# Substitutions in an antibody Fv against ribosomal protein S16

The target is 30S ribosomal protein S16 from Bacteria candidate phyla.

Target sequence: MLTIRFQPVGRKHSKMYRVVVAEKTRSVSKKVKENLGWYNPHTKESKLNEDRIKFFVENNVEISESAFSLFKKQGLVK

Starting Fv, numbered sequentially along each chain: VH: QVQLVQSGGGVVQPGRSLKLSCLASGYTFTNYNMNWVKQRPGRGLEWIGRIDPDDGDTHYNQDFKDRFTISRDKSKNTLYLQMNSLRPEDTAVYYCARSQPISLDDWGQGTLVTVSS VL: DIQMTQSPSTLSASVGDRVTITCKASENIDDILSWYQQKPGKAPKLLIYGATILHTGVPSRFSGSGSGTDFTLTISSLQPDDFATYYCGQSYDDDRTFGQGTKVEVK

The two are predicted to dock like this:
Amino acid sequence: MLTIRFQPVGRKHSKMYRVVVAEKTRSVSKKVKENLGWYNPHTKESKLNEDRIKFFVENNVEISESAFSLFKKQGLVK
Amino acid sequence: QVQLVQSGGGVVQPGRSLKLSCLASGYTFTNYNMNWVKQRPGRGLEWIGRIDPDDGDTHYNQDFKDRFTISRDKSKNTLYLQMNSLRPEDTAVYYCARSQPISLDDWGQGTLVTVSS
Amino acid sequence: DIQMTQSPSTLSASVGDRVTITCKASENIDDILSWYQQKPGKAPKLLIYGATILHTGVPSRFSGSGSGTDFTLTISSLQPDDFATYYCGQSYDDDRTFGQGTKVEVK
């Protein structure tokens, strides 16, 4: 169904990530349903849509390990 | 609410130094990178650099790194810009601004520095 | 450095006009572009980030579009409060850079 994951953007040596909601599909290509924010691991900066993330967490949407780790660090999940 | 209150500007002679301050409130100071941005009169915006207030790590625009130093005092929630060997082209309004990954979302009111003989 | 070029430099408009400002990056920056509004004597204000997303409190008459190198800020119906200078800025590179600005003034 839907899953929350990182979508890489930026230069090869300085990757930043969009935090996205996408359909879990059998194909390797995934269409983004919603952008939940950005995370730059190089600068350690994040901007997350907390209300929307809480909505998806309350609705038990699958969350990748990387996104979950970020959300936990930001106090959005336990 | 996020507030960035700036101070420390003024008129100085060429070759002198000046230290600008930016007092942050309304959020956890160490959770967001901070930036300095220069705006010469009638000109556009020029990014000077950023600092991670948690560990003090900095990154500078090459045009400024020799004469300008960004620092902070975590206990005072205050960001600083040390400007050395000032030149007439350093005459500008200087802004502090809080980072997001892809934007500068909150800005101080600006501090005018005038470098004049 | 990634060079950001805005067009036009100055734009004369009347209240109610549809206003379009463009910003061109010297290389691909994906959607990692923001728009700022600045009034005389005031600090810049964030309007749009991620090329298309309105910052909190920004009126819906503002919209952004584009990806890659070509970006557009549109004001659907100009209001008196919208006479200002507008800047695009990229954060794709560690060294943030800004366009030279577009002044929107009373016709």
């Amino acid at each position: 169904m839907l899953t929350i994951r990182f979508q890489p953007v930026g230069r090869k040596h300085s990757k930043m990530y969009r935090v996205v909601v996408a359909e879990k599909t059998r194909s390797v290509s995934k269409k983004v349903k919603e952008n939940l924010g950005w995370y730059n691991p190089h600068t350690k900066e994040s901007k997350l849509n907390e209300d929307r993330i809480k909505f998806f967490v309350e609705n038990n949407v699958e969350i990748s390990e990387s996104a979950f780790s970020l959300f936990k660090k930001q106090g959005l999940v336990k | 609410q996020v507030q960035l209150v700036q101070s420390g500007g003024g008129v100085v002679q060429p070759g002198r130094s000046l230290k600008l301050s930016c007092l942050a409130s309304g959020y956890t100071f160490t959770n967001y990178n901070m930036n300095w941005v220069k705006q010469r009169p009638g000109r556009g915006l020029e990014w000077i650099g950023r600092i991670d207030p948690d560990d003090g790590d900095t990154h500078y625009n090459q045009d400024f790194k020799d004469r300008f130093t960004i620092s902070r005092d975590k206990s005072k929630n205050t960001l600083y810009l040390q400007m050395n060997s000032l030149r007439p082209e350093d005459t500008a309004v200087y802004y502090c601004a809080r980072s997001q990954p892809i934007s500068l979302d909150d800005w101080g009111q600006g501090t005018l520095v005038t470098v004049s003989s | 450095d990634i060079q950001m070029t805005q067009s036009p430099s100055t734009l004369s408009a009347s209240v109610g006009d549809r206003v379009t400002i463009t910003c061109k990056a010297s290389e691909n920056i994906d959607d990692i572009l923001s728009w700022y509004q600045q009034k005389p004597g005031k600090a810049p204000k964030l309007l749009i980030y991620g090329a298309t997303i309105l910052h909190t409190g920004v009126p819906s008459r503002f919209s952004g579009s584009g990806s890659g190198t070509d970006f557009t800020l549109t004001i659907s119906s100009l209001q008196p409060d919208d006479f200002a200078t507008y800047y695009c800025g990229q954060s794709y590179d560690d060294d943030r850079t800004f366009g030279q600005g577009t002044k929107v003034e009373v016709k």

Every structure and binding outcome here is a prediction, with no experimental measurement behind it.

## 1. Light D93E

Light D93, in CDR-L3, forms a salt bridge with target R11. The D93E mutant is predicted to keep about the same affinity.

Glutamate makes the same bridge, although neighboring light D94 loses its hydrogen bond to target H42. Charge seems to matter more here than reach. The starting design remains the running best.

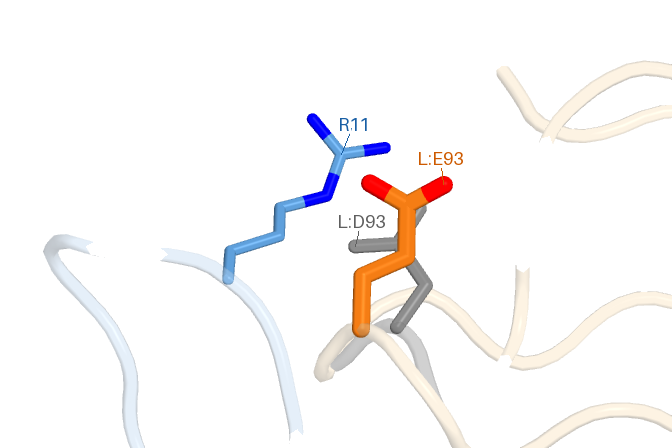
Light D93E beside target R11, with the old side chain in gray, the new one in orange and target residues in blue. Dashes in these pictures mark polar contacts in a single prediction; the text goes by what most predictions agree on, which may be fewer bonds.

## 2. Light R96G

Light R96, also in CDR-L3, pairs with target E45. With the running best as the baseline, R96G lowers predicted affinity.

The mutant has no reliable modelled pose. Glycine cannot make the salt bridge and may also loosen the loop, either of which could explain the loss. Arginine stays.

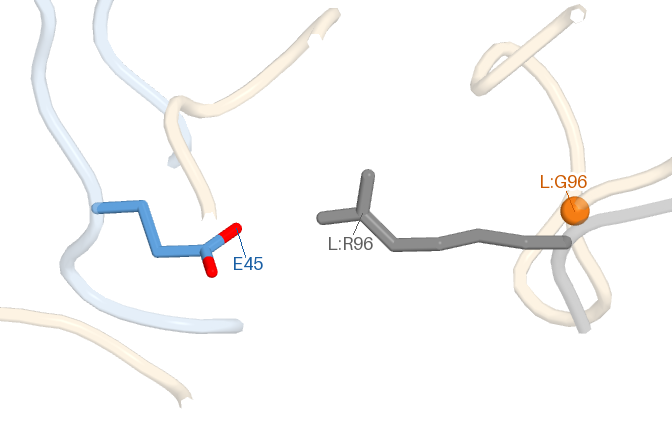
Light R96G with target E45.

## 3. Light Y92E

Light Y92 rests against G10 and R11 in a target loop. If Y92E goes ahead, the running best is expected to be the better binder by far.

No dependable pose emerges to explain this. A glutamate near target R11 might look attractive, but it adds charge beside light D93 and D94 and may be costly to shield from water. The substitution is dropped.

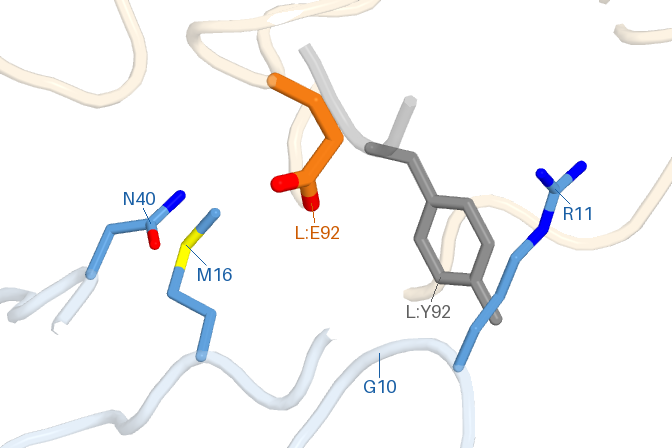
Light Y92E laid onto the earlier design's pose, with target G10, R11, M16 and N40.

## 4. Light Y49F

Light Y49, a framework residue, lies against target W38 and K47. The Y49F mutant holds roughly the same computed affinity.

Phenylalanine touches the same residues, suggesting that the ring does the work and the hydroxyl adds little. The running best keeps tyrosine.

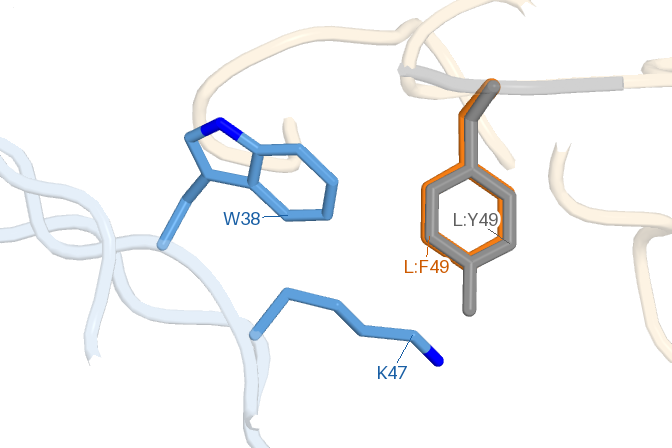
Light Y49F with target W38 and K47.

## 5. Heavy D52N

Heavy D52, in CDR-H2, makes a salt bridge with target K44. Relative to the running best, D52N raises predicted affinity.

Asparagine only grazes target T43 and K44, and heavy N33 loses its hydrogen bond to target E45. These contacts do not explain the gain. The mutant becomes the running best.

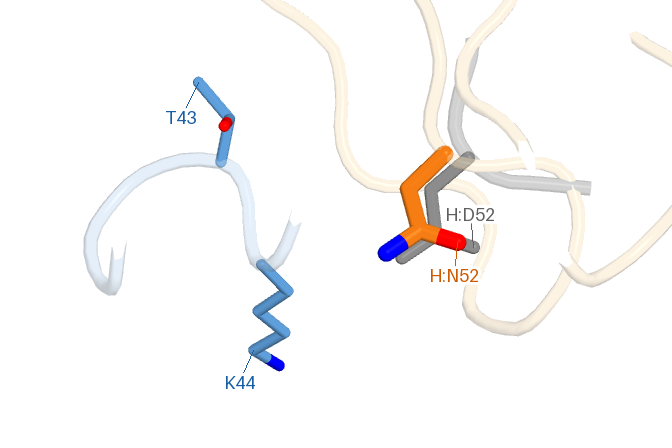
Heavy D52N with target T43 and K44.

## 6. Heavy Q100D

Heavy Q100, in CDR-H3, leans on target K47. With Q100D in place, the mutant is predicted to outperform the running best.

Aspartate keeps that contact and adds a salt bridge to the lysine, while heavy I102 also settles against it. Placing a negative charge beside a positive one is the likely benefit. Heavy Q100D is carried forward alongside D52N.

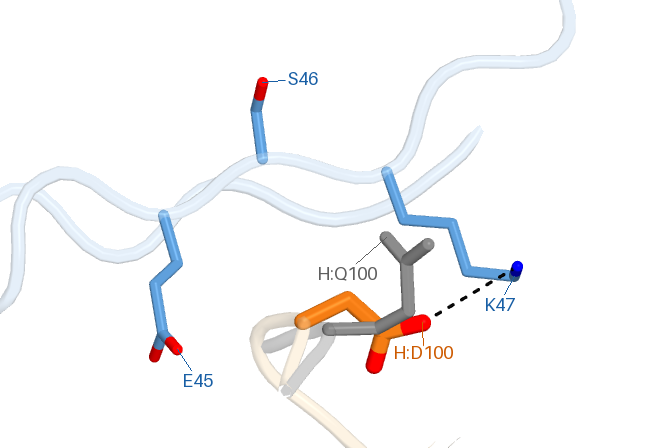
Heavy Q100D with target E45, S46 and K47.

## 7. Heavy N52D/heavy L104F/light T52D

Heavy N52 brushes target T43 and K44, while heavy L104 and light T52 make no lasting contact with the target. This mutant keeps approximately the same modelled affinity.

The restored heavy D52 bridges to target K44 again, and the other new residues still lack steady contacts. Either the bridge is worth little or the accompanying substitutions offset it. The combination is set aside.

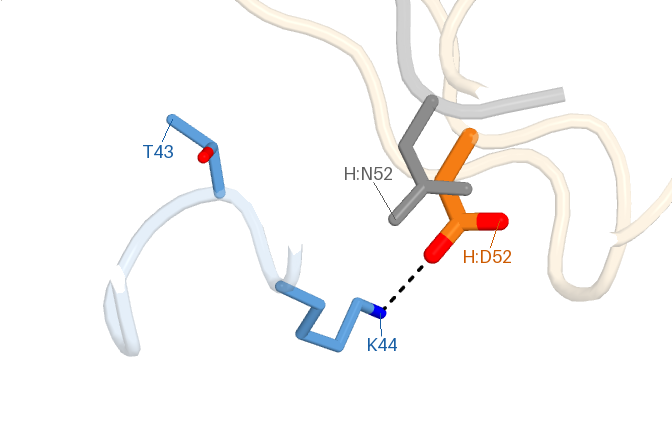
Heavy N52D with target T43 and K44.

## 8. Heavy P101Q/heavy I102V/light D30H

Heavy P101 sits against target W38, E45, S46 and K47, and heavy I102 against W38 and K47. Light D30 skims target V9, G10 and R18. Compared with the running best, these substitutions lower predicted affinity.

Heavy Q101 gains target M16 and N40 but loses K47, heavy V102 keeps the same partners, and light H30 meets target V9. Target W38 picks up light D31 and I32 while losing light Y49. Removing the rigid proline may unsettle CDR-H3, but no substitution can be blamed alone. None is kept.

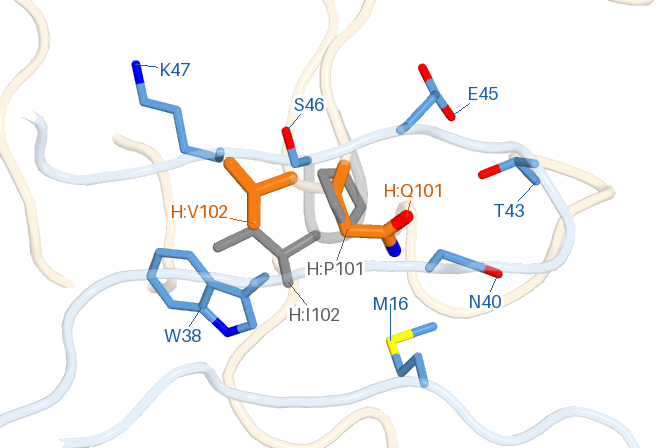
Heavy P101Q/I102V with target M16, W38, N40, T43, E45, S46 and K47.

## 9. Heavy N33L

Heavy N33, in CDR-H1, hydrogen-bonds to the backbone of target T43 and lies against target E45. If N33L is made, the running best is expected to remain the better binder.

Leucine touches both residues, but its side chain cannot form the hydrogen bond. Since it is close to asparagine in size, the missing polar interaction is the likely cause. Asparagine stays.

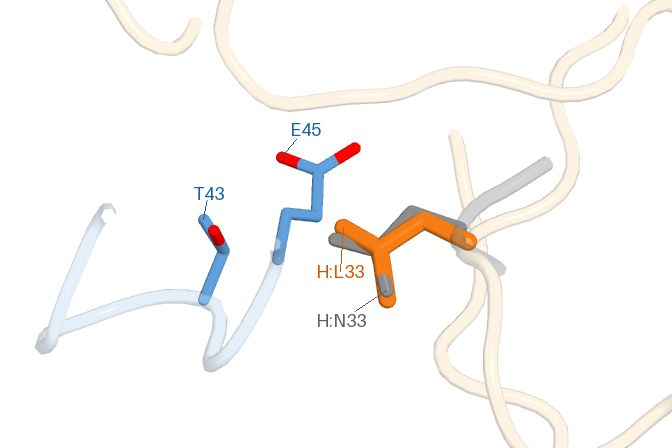
Heavy N33L with target T43 and E45.

## 10. Heavy N52D/light I53Y/light Y92A

Heavy N52 makes only glancing contact with target T43 and K44. Light I53 rests on target W38, and light Y92 on target G10 and R11. This mutant gains predicted affinity and becomes the running best.

Heavy D52 recovers its bridge to target K44, light Y53 lies against target W38, and light A92 just reaches target R11, S14 and M16. An aromatic partner may suit the tryptophan, though no substitution is isolated here. The light Y92 ring is dispensable in this combination, which suggests that Y92E suffers more from its charge than from losing the ring.

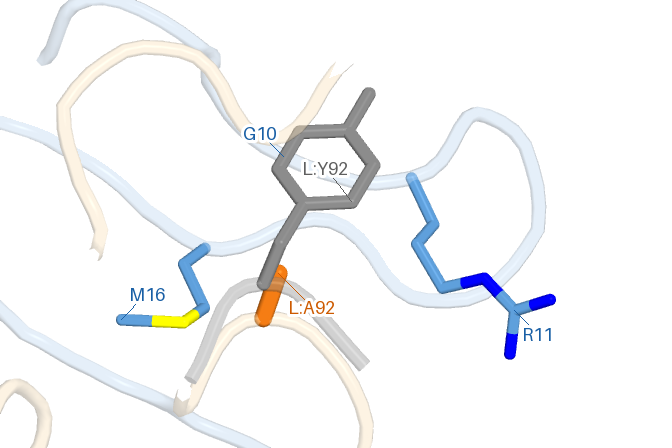
Light Y92A with target G10, R11 and M16.

## 11. Heavy N33V/light N28R/light G50L

Heavy N33 still holds the target T43 backbone and touches target E45. Light N28 grazes target G10, and light G50 grazes target W38. Against the running best, this combination sharply lowers computed affinity.

The mutant cannot be placed on the target with confidence. Valine lacks asparagine's hydrogen-bonding group, and leucine in place of glycine could crowd target W38, but these causes are conjecture. All three substitutions are discarded.

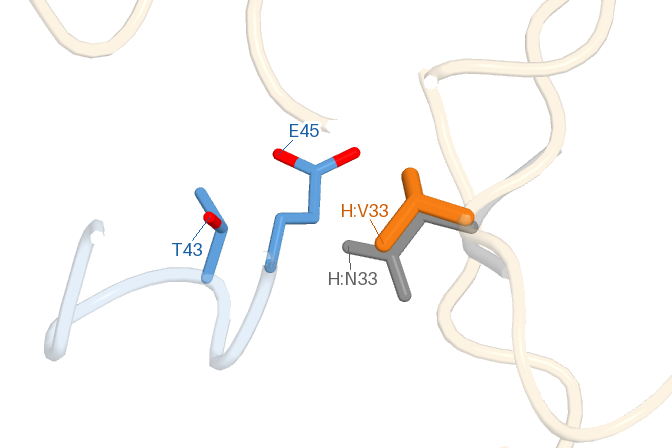
Heavy N33V laid onto the earlier design's pose, with target T43 and E45.

## 12. Heavy N33D

The amide of heavy N33 bonds to the target T43 backbone, next to target E45. Should N33D go ahead, the running best is predicted to bind far better than the mutant.

Aspartate loses that hydrogen bond and puts a negative charge against target E45. The bridge from heavy D52 to target K44 also disappears. Repulsion and these losses probably outweigh the new contacts of heavy R50 with target T43 and heavy I102 with target K47. The running best stands.

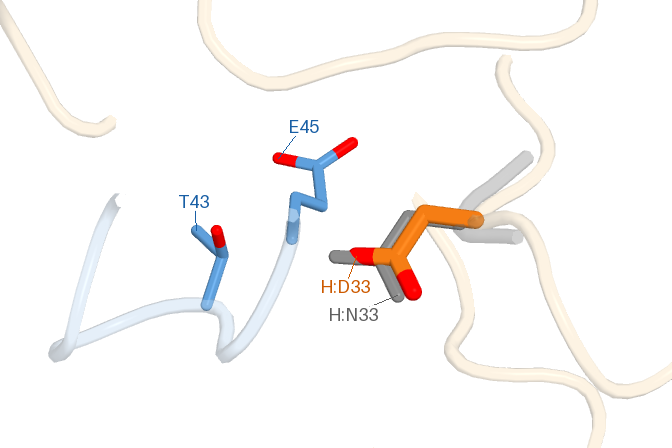
Heavy N33D with target T43 and E45.

## 13. Heavy N33F/heavy D55Y/light N28S

Heavy N33 engages target T43 and E45, heavy D55 forms a salt bridge with target K44, and light N28 brushes target G10. This mutant suffers a large loss of predicted affinity.

Heavy F33 touches the same residues without the hydrogen bond, while heavy Y55 and light S28 find no stable partner. Heavy D52 also releases target K44, leaving that lysine without its acidic partners. These polar losses plausibly add up, though their shares are unknown. The mutant is dropped.

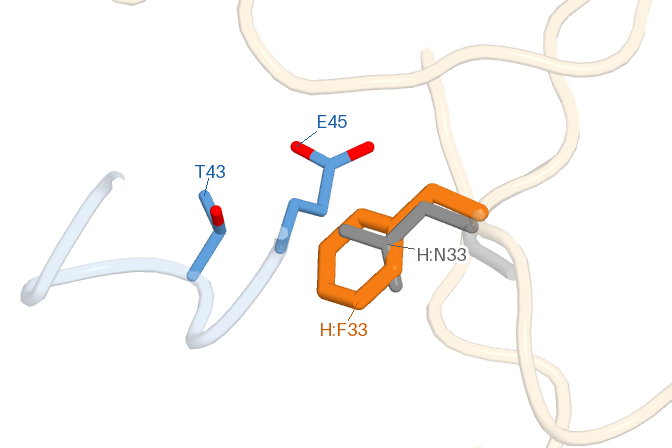
Heavy N33F with target T43 and E45.

## 14. Heavy I102Y

Heavy I102, in CDR-H3, sits against target W38. Taking the running best as the baseline, I102Y greatly lowers modelled affinity.

Tyrosine keeps that contact, hydrogen-bonds to the tryptophan and reaches target M16, while light D30 loses its packing against target V9. The contacts do not account for so large a drop, although the bulkier ring may strain the fit. Isoleucine stays.

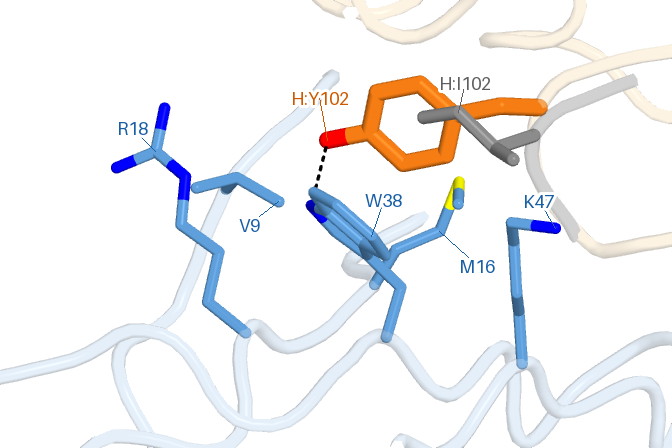
Heavy I102Y with target V9, M16, R18, W38 and K47.

## 15. Light D31E

Light D31, in CDR-L1, forms a salt bridge with target R18 and both touches and hydrogen-bonds to target W38. If D31E is made, the mutant is expected to roughly match the running best.

Glutamate preserves all these interactions, so the site appears to accept either acid. Aspartate is retained.

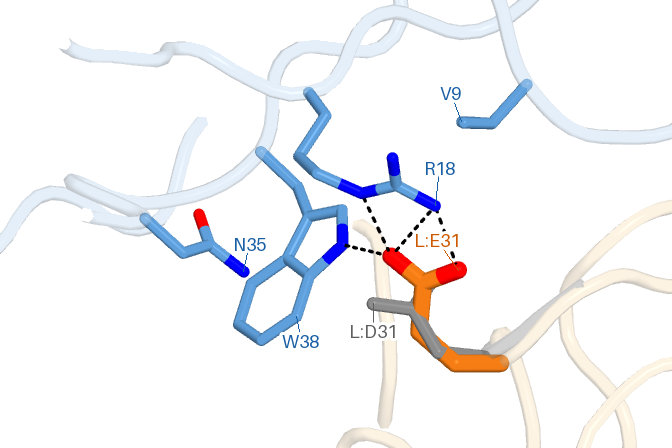
Light D31E with target V9, R18, N35 and W38.

## The final design and what the target favors

The best design overall is: VH: QVQLVQSGGGVVQPGRSLKLSCLASGYTFTNYNMNWVKQRPGRGLEWIGRIDPDDGDTHYNQDFKDRFTISRDKSKNTLYLQMNSLRPEDTAVYYCARSDPISLDDWGQGTLVTVSS VL: DIQMTQSPSTLSASVGDRVTITCKASENIDDILSWYQQKPGKAPKLLIYGATYLHTGVPSRFSGSGSGTDFTLTISSLQPDDFATYYCGQSADDDRTFGQGTKVEVK

It carries heavy Q100D/light I53Y/light Y92A, with heavy position 52 back at its original aspartate. It is predicted to bind far better than the starting Fv, and its interface is modelled with confidence.

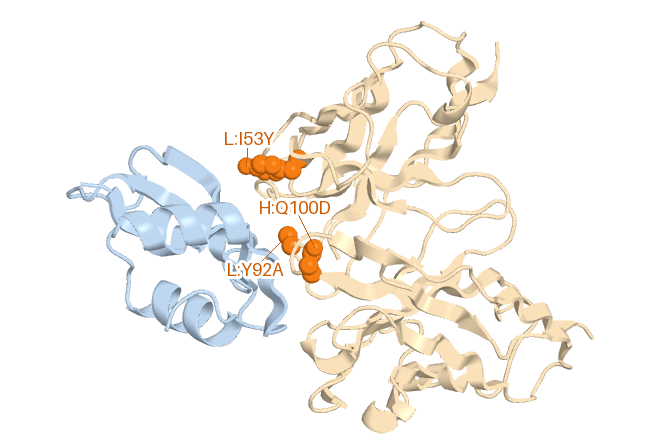
The whole final complex, with the target in pale blue, the binder in pale orange and side chains that differ from the start as orange spheres.

The predictions favor acidic side chains facing the target's basic residues. The clearest case is heavy D100 at target K47. Light 93 at target R11 and light 31 at target R18 accept either aspartate or glutamate. Heavy D52 and D55 pair with target K44, although the D52 bridge appears dispensable.

Around target W38, the favored side chains are nonpolar or aromatic: heavy P101 and I102, tyrosine or phenylalanine at light 49, and light Y53. Support for light Y53, and for the small alanine at light 92, comes only from a combined mutant.

At target T43 and E45, the predictions favor a neutral, hydrogen-bonding asparagine at heavy 33 and a positive arginine at light 96. They argue against hydrophobic or acidic residues at heavy 33, glycine at light 96, glutamate at light 92 and tyrosine at heavy 102, even where such a substitution adds contacts.